Target, an ATPase F1/V1/A1 complex alpha/beta subunit N-terminal domain-containing protein from Armatimonadota bacterium: MVVGKIWRISGPLVIAENMKGAQVYEVVEVGDEALIGEIIGLEGDRAIIQVYEDTGGLTVGEKVVGTGKPLLPY

Starting binder, a nanobody: QVQLVESGGGLVRTGGSLRLSCAASGSISSDVLWKWYRQAPGLQREWIATIRSQGPNRYASSVEGRFTGSRENEETVYLYLNNLEPEDTAVYYCEVVEKGILKRYWGQGTQVTVSS

This is the structural model for those sequences.
Amino acid sequence: MVVGKIWRISGPLVIAENMKGAQVYEVVEVGDEALIGEIIGLEGDRAIIQVYEDTGGLTVGEKVVGTGKPLLPY
Amino acid sequence: QVQLVESGGGLVRTGGSLRLSCAASGSISSDVLWKWYRQAPGLQREWIATIRSQGPNRYASSVEGRFTGSRENEETVYLYLNNLEPEDTAVYYCEVVEKGILKRYWGQGTQVTVSS
């Protein structure tokens, strides 16, 4: 289980660090609130995450928890 | 279709305690997040707790140490409200998020009123 931290917040995009072992398309829980997001890119140990909920309550340094699973196919 | 029903609200004096419950009707997966929010009149809805099936629960700083969430089973969670203050007066809502399919379900809320 990958556990990283929010490094940057830009609207619906969140960049997390310490995400080594995470995968593109992996569903992640973002922040203490556990907003649902999806990794759309990886750069080194950083993940670029599309968050599907309002990010207005997030702050830098909050945890990001990987699920190890993509969205379920239909 | 899943329906959520909150219950357990009521009138209580400052320093008192309540136990809220949120029960799901219908089938939900075991890999969900249970969240509690509250909304006082004229204010924005405030996140207060996230209860996970795996891993530690998380709480907003305004309630940490006083509120405790627990999962009764796959379809019911509780929120224990302790040492209540008048500022905790609000309608309390639960939400279930099915992570794998990005489905979210809300209840209609239960009123908590804390008198001085």
């Amino acid at each position: 289980m990958v556990v990283g931290k929010i490094w940057r917040i830009s609207g619906p995009l969140v960049i997390a660090e310490n995400m080594k072992g995470a995968q593109v398309y992996e569903v992640v829980e973002v922040g203490d609130e556990a907003l649902i997001g999806e990794i759309i890119g990886l750069e080194g140990d950083r993940a670029i995450i599309q968050v599907y909920e309002d990010t207005g309550g997030l702050t830098v340094g909050e945890k990001v928890v990987g699920t190890g699973k993509p969205l379920l196919p239909y | 279709q899943v329906q959520l029903v909150e219950s357990g609200g009521g009138l209580v004096r400052t320093g008192g305690s309540l136990r809220l419950s949120c029960a799901a009707s219908g089938s939900i997966s075991s890999d969900v997040l249970w969240k509690w929010y509250r909304q006082a009149p004229g204010l924005q809805r405030e996140w207060i707790a996230t209860i996970r099936s795996q891993g530690p629960n998380r709480y907003a700083s305004s309630v940490e140490g006083r509120f405790t969430g627990s999962r009764e089973n796959e379809e019911t969670v509780y929120l224990y409200l302790n040492n209540l203050e008048p500022e905790d007066t609000a309608v309390y809502y639960c939400e279930v998020v099915e992570k794998g399919i990005l489905k979210r379900y809300w209840g209609q809320g239960t009123q908590v009123t804390v008198s001085s």

Where does the starting binder sit, and what holds it there? The target offers an acidic patch, E29, D32, E33 and E53, beside a greasier area that includes A34, I36, L71 and L72. The binder's K35, R52, K99 and R104 form salt bridges with the acids: K35 and R104 with E53, R52 and K99 with E29. L33 lies against E29 and A34, L102 against I36, Y52 and L71, and I101 against L72. T50 and K35 also hydrogen-bond to the target's backbone, and G100 pairs with L72, backbone to backbone.

How far can this be trusted? Both the structures and the outcomes here come from a structure prediction model, and no experiment has tested them. Residues are numbered straight along each chain, not by an antibody scheme. Each round starts from the parent, the best design so far.

## Round 1: positions 97 and 99

What happens when the third binding loop, CDR3, takes two mutations, V to G at position 97 and K to P at position 99?

Predicted binding is reduced, and the parent stays. In the parent, K99 lies along the target's E29 and I36 and forms a salt bridge with E29, while V97 only grazes I36. Proline has no charge to offer E29, which may explain part of the loss. The model gives no reliable position for the new side chains, and the two mutations are not separated.

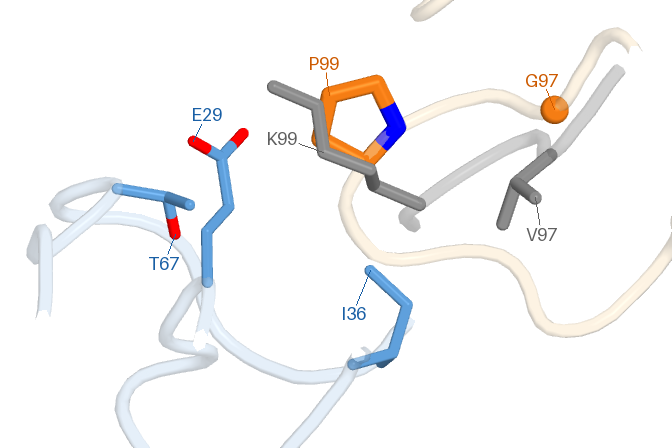
Close-up of V97G and K99P near the target's E29, I36 and T67, with old side chains gray, new ones orange and the target's residues blue. Throughout, dashed lines are the polar contacts of just the one model drawn; the discussion ignores those that don't recur across predictions.

## Round 2: positions 101 and 102

Can the neighboring CDR3 residues change, with I to L at position 101 and L to P at position 102?

Predicted binding is strongly reduced, so neither mutation is kept. The parent's I101 rests on the target's L72, and its L102 reaches I36, Y52 and L71. Leucine at 101 is still greasy and of similar size. Proline at 102 is smaller and more rigid than leucine, so it probably fills that contact less well, though the pair is tested only together.

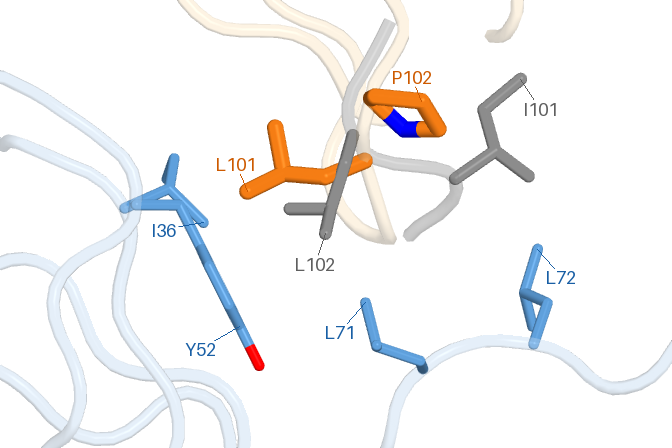
Close-up of I101L and L102P, laid onto the parent's pose, near the target's I36, Y52, L71 and L72.

## Round 3: positions 33 and 102

Do aromatic rings serve better than leucines, with L to Y at position 33 in CDR1 and L to F at position 102 in CDR3?

Predicted binding is again strongly reduced, and the parent is unchanged. Its L33 touches the target's E29 and A34, and its L102 covers I36, Y52 and L71. Both replacements are bulkier than leucine, so a likely reason is that the space at one or both positions is limited. The prediction is too uncertain to show where the rings go.

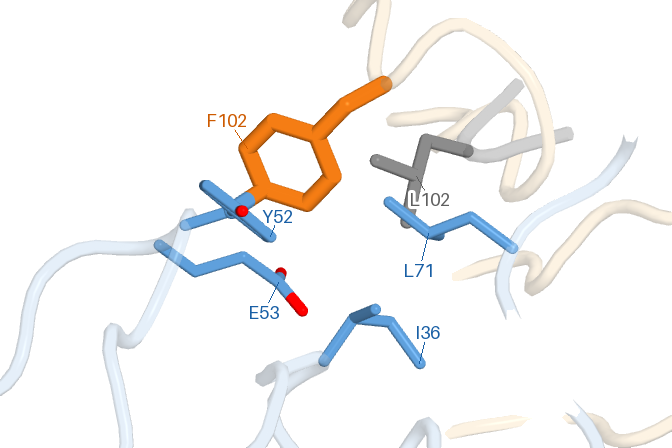
Close-up of L102F near the target's I36, Y52, E53 and L71.

## Round 4: positions 33 and 100

What if position 33 goes from L to F, a ring without tyrosine's hydroxyl, while position 100 in CDR3 goes from G to D?

Predicted binding is strongly reduced, and both mutations are dropped. L33 sits against the target's E29 and A34, and G100 pairs with L72 through backbone alone. Phenylalanine is larger than leucine, which may again be a poor match, but the aspartate arrives at the same time. No dependable contacts are predicted for either newcomer, so the blame cannot be divided.

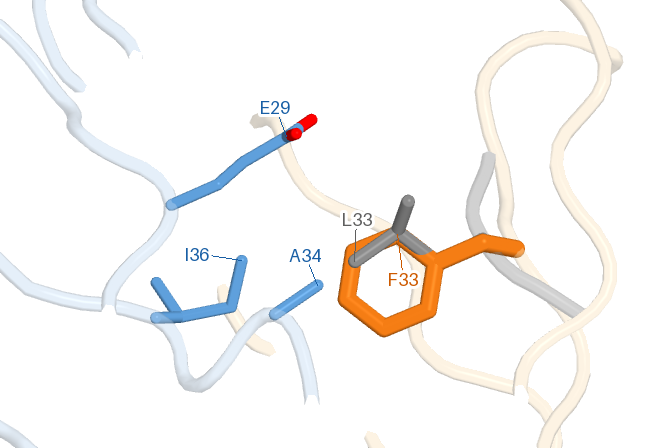
Close-up of L33F near the target's E29, A34 and I36.

## Round 5: positions 33 and 50

Does the same L to F at position 33 fare differently beside T to V at position 50, in CDR2?

Predicted binding is reduced, though less severely than in the previous round, and the parent stands. Its T50 side chain hydrogen-bonds to the backbone of the target's E33. Valine is close to threonine in size but has no polar group, so that bond is presumably lost. Phenylalanine at 33 may contribute as well.

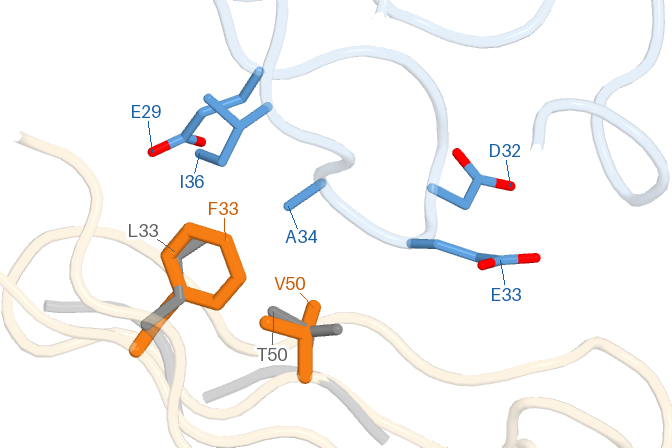
Close-up of L33F and T50V near the target's E29, D32, E33, A34 and I36.

## Round 6: positions 35 and 52

Can two positive residues facing the acidic patch become greasy, with K to I at position 35 and R to L at position 52?

Predicted binding is strongly reduced, and the parent keeps both charges. K35, in CDR1, forms a salt bridge with the target's E53 and hydrogen-bonds to the backbone of E33 and A34. R52, in CDR2, forms a salt bridge with E29. Isoleucine and leucine can do neither job, which probably leaves the target's acids without partners.

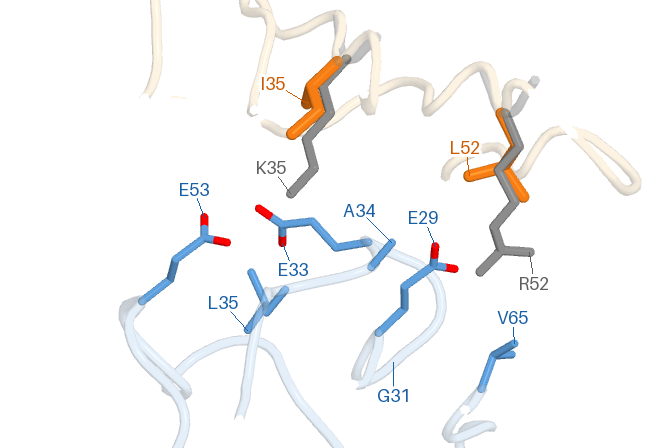
Close-up of K35I and R52L, laid onto the parent's pose, near the target's E29, G31, E33, A34, L35, E53 and V65.

## Round 7: positions 99 and 104

What follows if CDR3 gives up two positive charges, with K to S at position 99 and R to L at position 104?

Predicted binding is reduced, and neither mutation is carried forward. K99 pairs with the target's E29 and also lies along I36; R104 pairs with E53. Serine and leucine are uncharged, so the likely cost is the loss of both salt bridges. How much each one matters is left open.

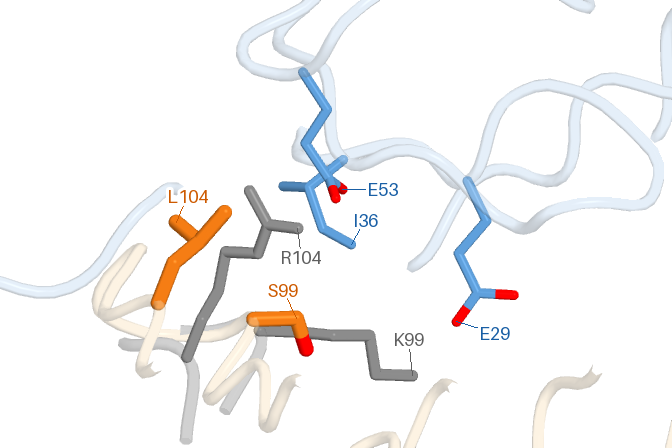
Close-up of K99S and R104L near the target's E29, I36 and E53.

## Round 8: positions 35 and 100

Does a smaller greasy residue suit position 35, K to V, when position 100 goes from G to S?

Predicted binding is strongly reduced, so the parent remains. Valine, like the isoleucine tried earlier, cannot replace K35's salt bridge with the target's E53 or its hydrogen bonds to the backbone of E33 and A34. That fits the result, but serine at 100 may also play a part, and its placement is not predicted with confidence.

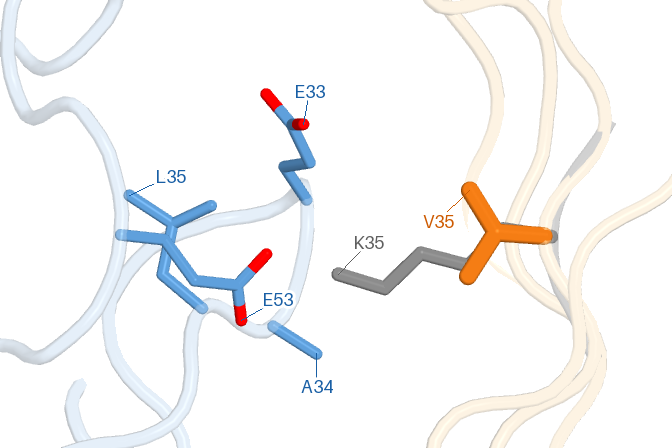
Close-up of K35V, laid onto the parent's pose, near the target's E33, A34, L35 and E53.

## Round 9: positions 35 and 99

Does K to V at position 35 do any better beside K to H at position 99?

Predicted binding is strongly reduced once more, and both lysines stay in the parent. K99 has its salt bridge with the target's E29 and its contact with I36; K35 serves E53 and the nearby backbone. Histidine is mostly uncharged at neutral pH, so this pair probably weakens the match to the acidic patch at both positions.

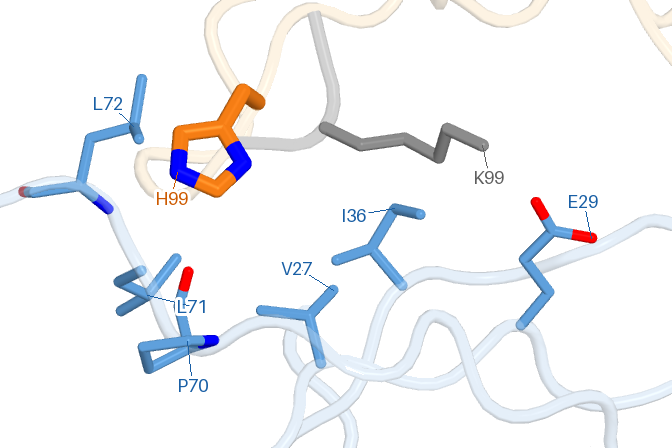
Close-up of K99H, laid onto the parent's pose, near the target's V27, E29, I36, P70, L71 and L72.

## Round 10: positions 54 and 100

What does a large greasy residue do at position 100, G to L, alongside Q to E at position 54 in CDR2?

Predicted binding is greatly improved, and both mutations enter the parent. L100 keeps the backbone pairing with the target's L72 and adds side-chain contact with V27, K69 and L72. The added greasy surface is a plausible source of the gain. Position 54 has no steady target contact before or after, but the two mutations are never tested apart.

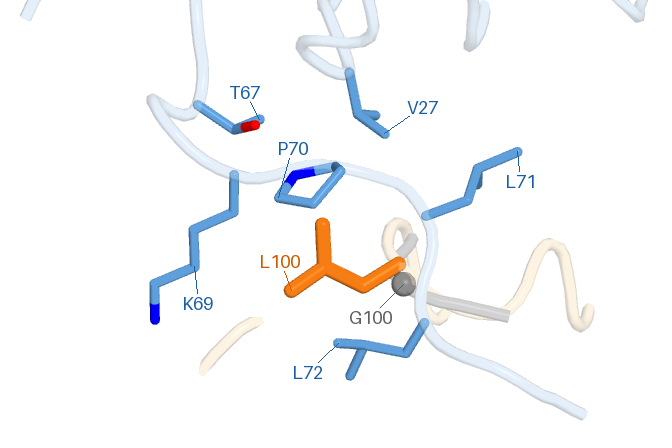
Close-up of G100L near the target's V27, T67, K69, P70, L71 and L72.

## Round 11: positions 33 and 35

With the new parent, what do L to F at position 33 and K to D at position 35 do?

Predicted binding is strongly reduced, and the parent holds. Here L33 rests on the target's A34, and K35 hydrogen-bonds to the backbone of E33 and A34. Aspartate swaps a positive charge for a negative one close to E33 and E53, so repulsion is a reasonable suspect. Phenylalanine at 33 cannot be cleared.

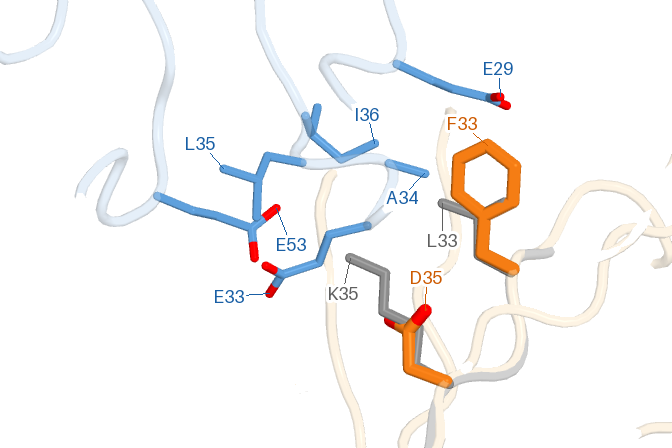
Close-up of L33F and K35D, laid onto the parent's pose, near the target's E29, E33, A34, L35, I36 and E53.

## Round 12: positions 100 and 101

Can the CDR3 tip turn polar, with L to N at position 100 and I to V at position 101?

Predicted binding is reduced, and the parent keeps L100 and I101. N100 retains the backbone pairing with the target's L72, still touches that residue and gains a hydrogen bond to the backbone of P70. It gives up V27 and K69, however, and the new bond seems not to repay that loss. V101 makes only slight contact, much as I101 does in this parent.

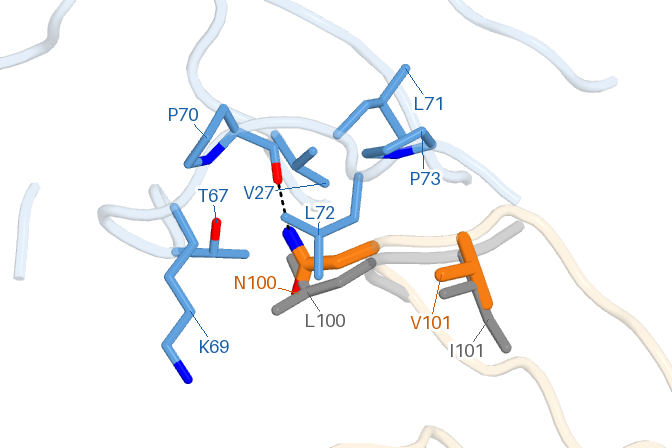
Close-up of L100N and I101V near the target's V27, T67, K69, P70, L71, L72 and P73.

## Round 13: positions 55 and 58

What changes in CDR2 with G to V at position 55 and R to S at position 58?

Predicted binding is improved, and both mutations join the parent. V55 now touches the target's M1, which G55 does not reach. R58 has a salt bridge with D32 but also sits near the positive K63; S58 gives up that bond and hydrogen-bonds to the backbone of D32 instead. Relief from K63 may help. Elsewhere, the binder's D31 gains a salt bridge with K69. Which mutation matters more is unknown.

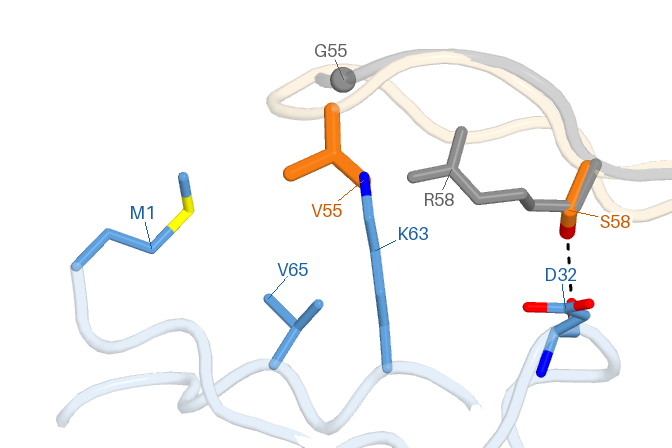
Close-up of G55V and R58S near the target's M1, D32, K63 and V65.

## Round 14: positions 52 and 58

Can CDR2 lose a positive charge and gain a negative one, with R to Q at position 52 and S to E at position 58?

Predicted binding is strongly reduced, and the parent is kept. Its R52 holds the target's E29 by a salt bridge and hydrogen-bonds to the backbone of G31. In the new model, Q52 grazes P12 and Q50 while E58 lies against L13, so CDR2 appears to meet a different part of the target. Losing positive charge beside the acidic patch is a likely contributor.

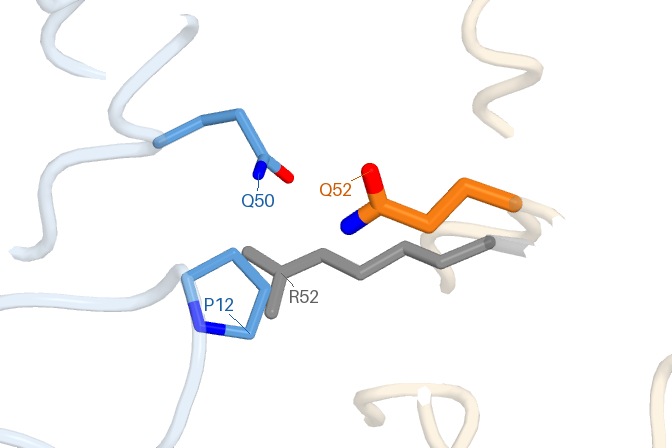
Close-up of R52Q, with the parent binder laid onto the new pose, near the target's P12 and Q50.

## Round 15: positions 52 and 101

Is any positive residue enough at position 52, R to K, when position 101 goes from I to L?

Predicted binding is reduced, and R52 and I101 stay. L101 still rests on the target's L72, but K52 has no steady contact, so the links to E29 and G31 are gone. Lysine carries the same charge but can form fewer hydrogen bonds than arginine, which may be why it falls short. Contacts by D31 with K69 and V55 with M1 disappear too.

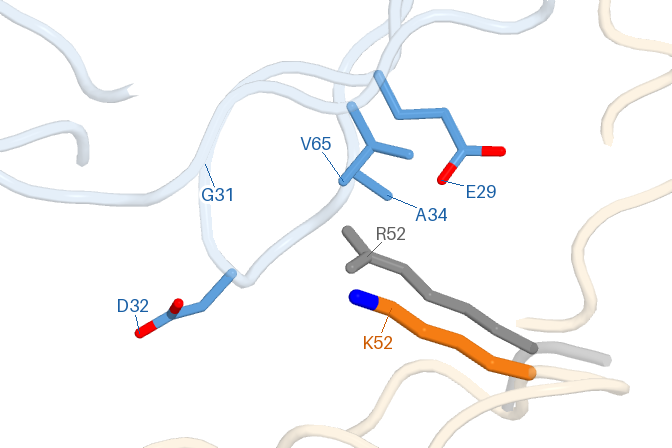
Close-up of R52K near the target's E29, G31, D32, A34 and V65.

## Round 16: positions 31 and 52

What if R to K at position 52 comes with D to S at position 31, in CDR1?

Predicted binding is reduced, and the parent remains as it is. This time K52 does keep the salt bridge with the target's E29, but not the hydrogen bond to the backbone of G31. S31 is uncharged and loses the salt bridge with K69. Either loss could matter, and L33 also lets go of E29.

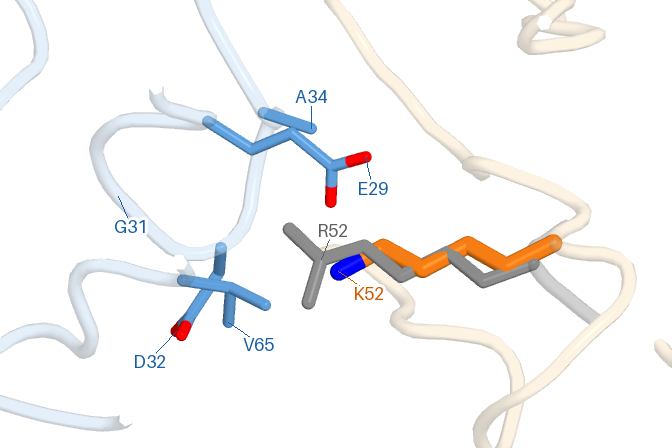
Close-up of R52K near the target's E29, G31, D32, A34 and V65.

## The design that stands

Which design comes out best? It is the parent from round 13, which carries Q54E, G55V, R58S and G100L, and its predicted binding is greatly improved over the starting binder.

Best design: QVQLVESGGGLVRTGGSLRLSCAASGSISSDVLWKWYRQAPGLQREWIATIRSEVPNSYASSVEGRFTGSRENEETVYLYLNNLEPEDTAVYYCEVVEKLILKRYWGQGTQVTVSS

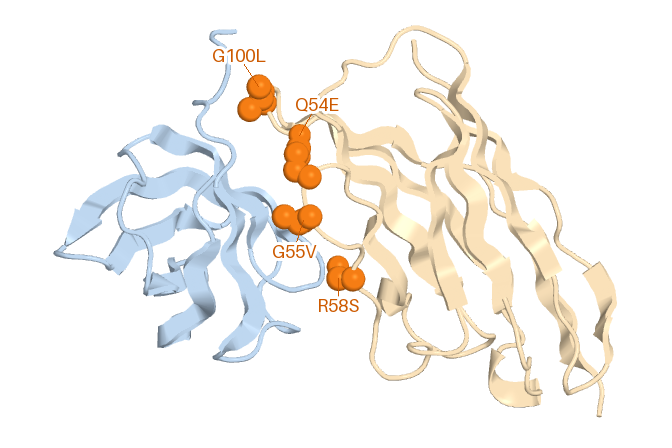
The whole final complex, with the target pale blue, the binder pale orange and the side chains that differ from the start as orange spheres.

## What this target wants from a binder

Which positions carry the interface? The predictions favor positive side chains facing the acidic patch: K35, R52, K99 and R104. At 52, arginine is favored over lysine, glutamine and leucine, and at 35, lysine over isoleucine, valine and aspartate. Every one of those tests includes a second mutation, so the pattern is suggestive, not proven.

Where does greasy surface help? Position 100 favors leucine, which reaches V27, K69 and L72; aspartate, serine and asparagine all appear in weaker designs. L33 and L102 are favored over the larger aromatics tried there, and I101 stays against L72, though its replacements never appear alone. V55 adds contact with M1.

Where do smaller or polar residues fit? T50 and S58 each hydrogen-bond to the target's backbone, and D31 suits the positive K69.

What is best avoided? The predictions advise against removing positive charge near E29 and E53, placing acids at 35 or 58 beside the acidic patch, and putting bulky rings at 33. Since mutations always come in pairs, testing them singly would be the natural way to firm up these lessons.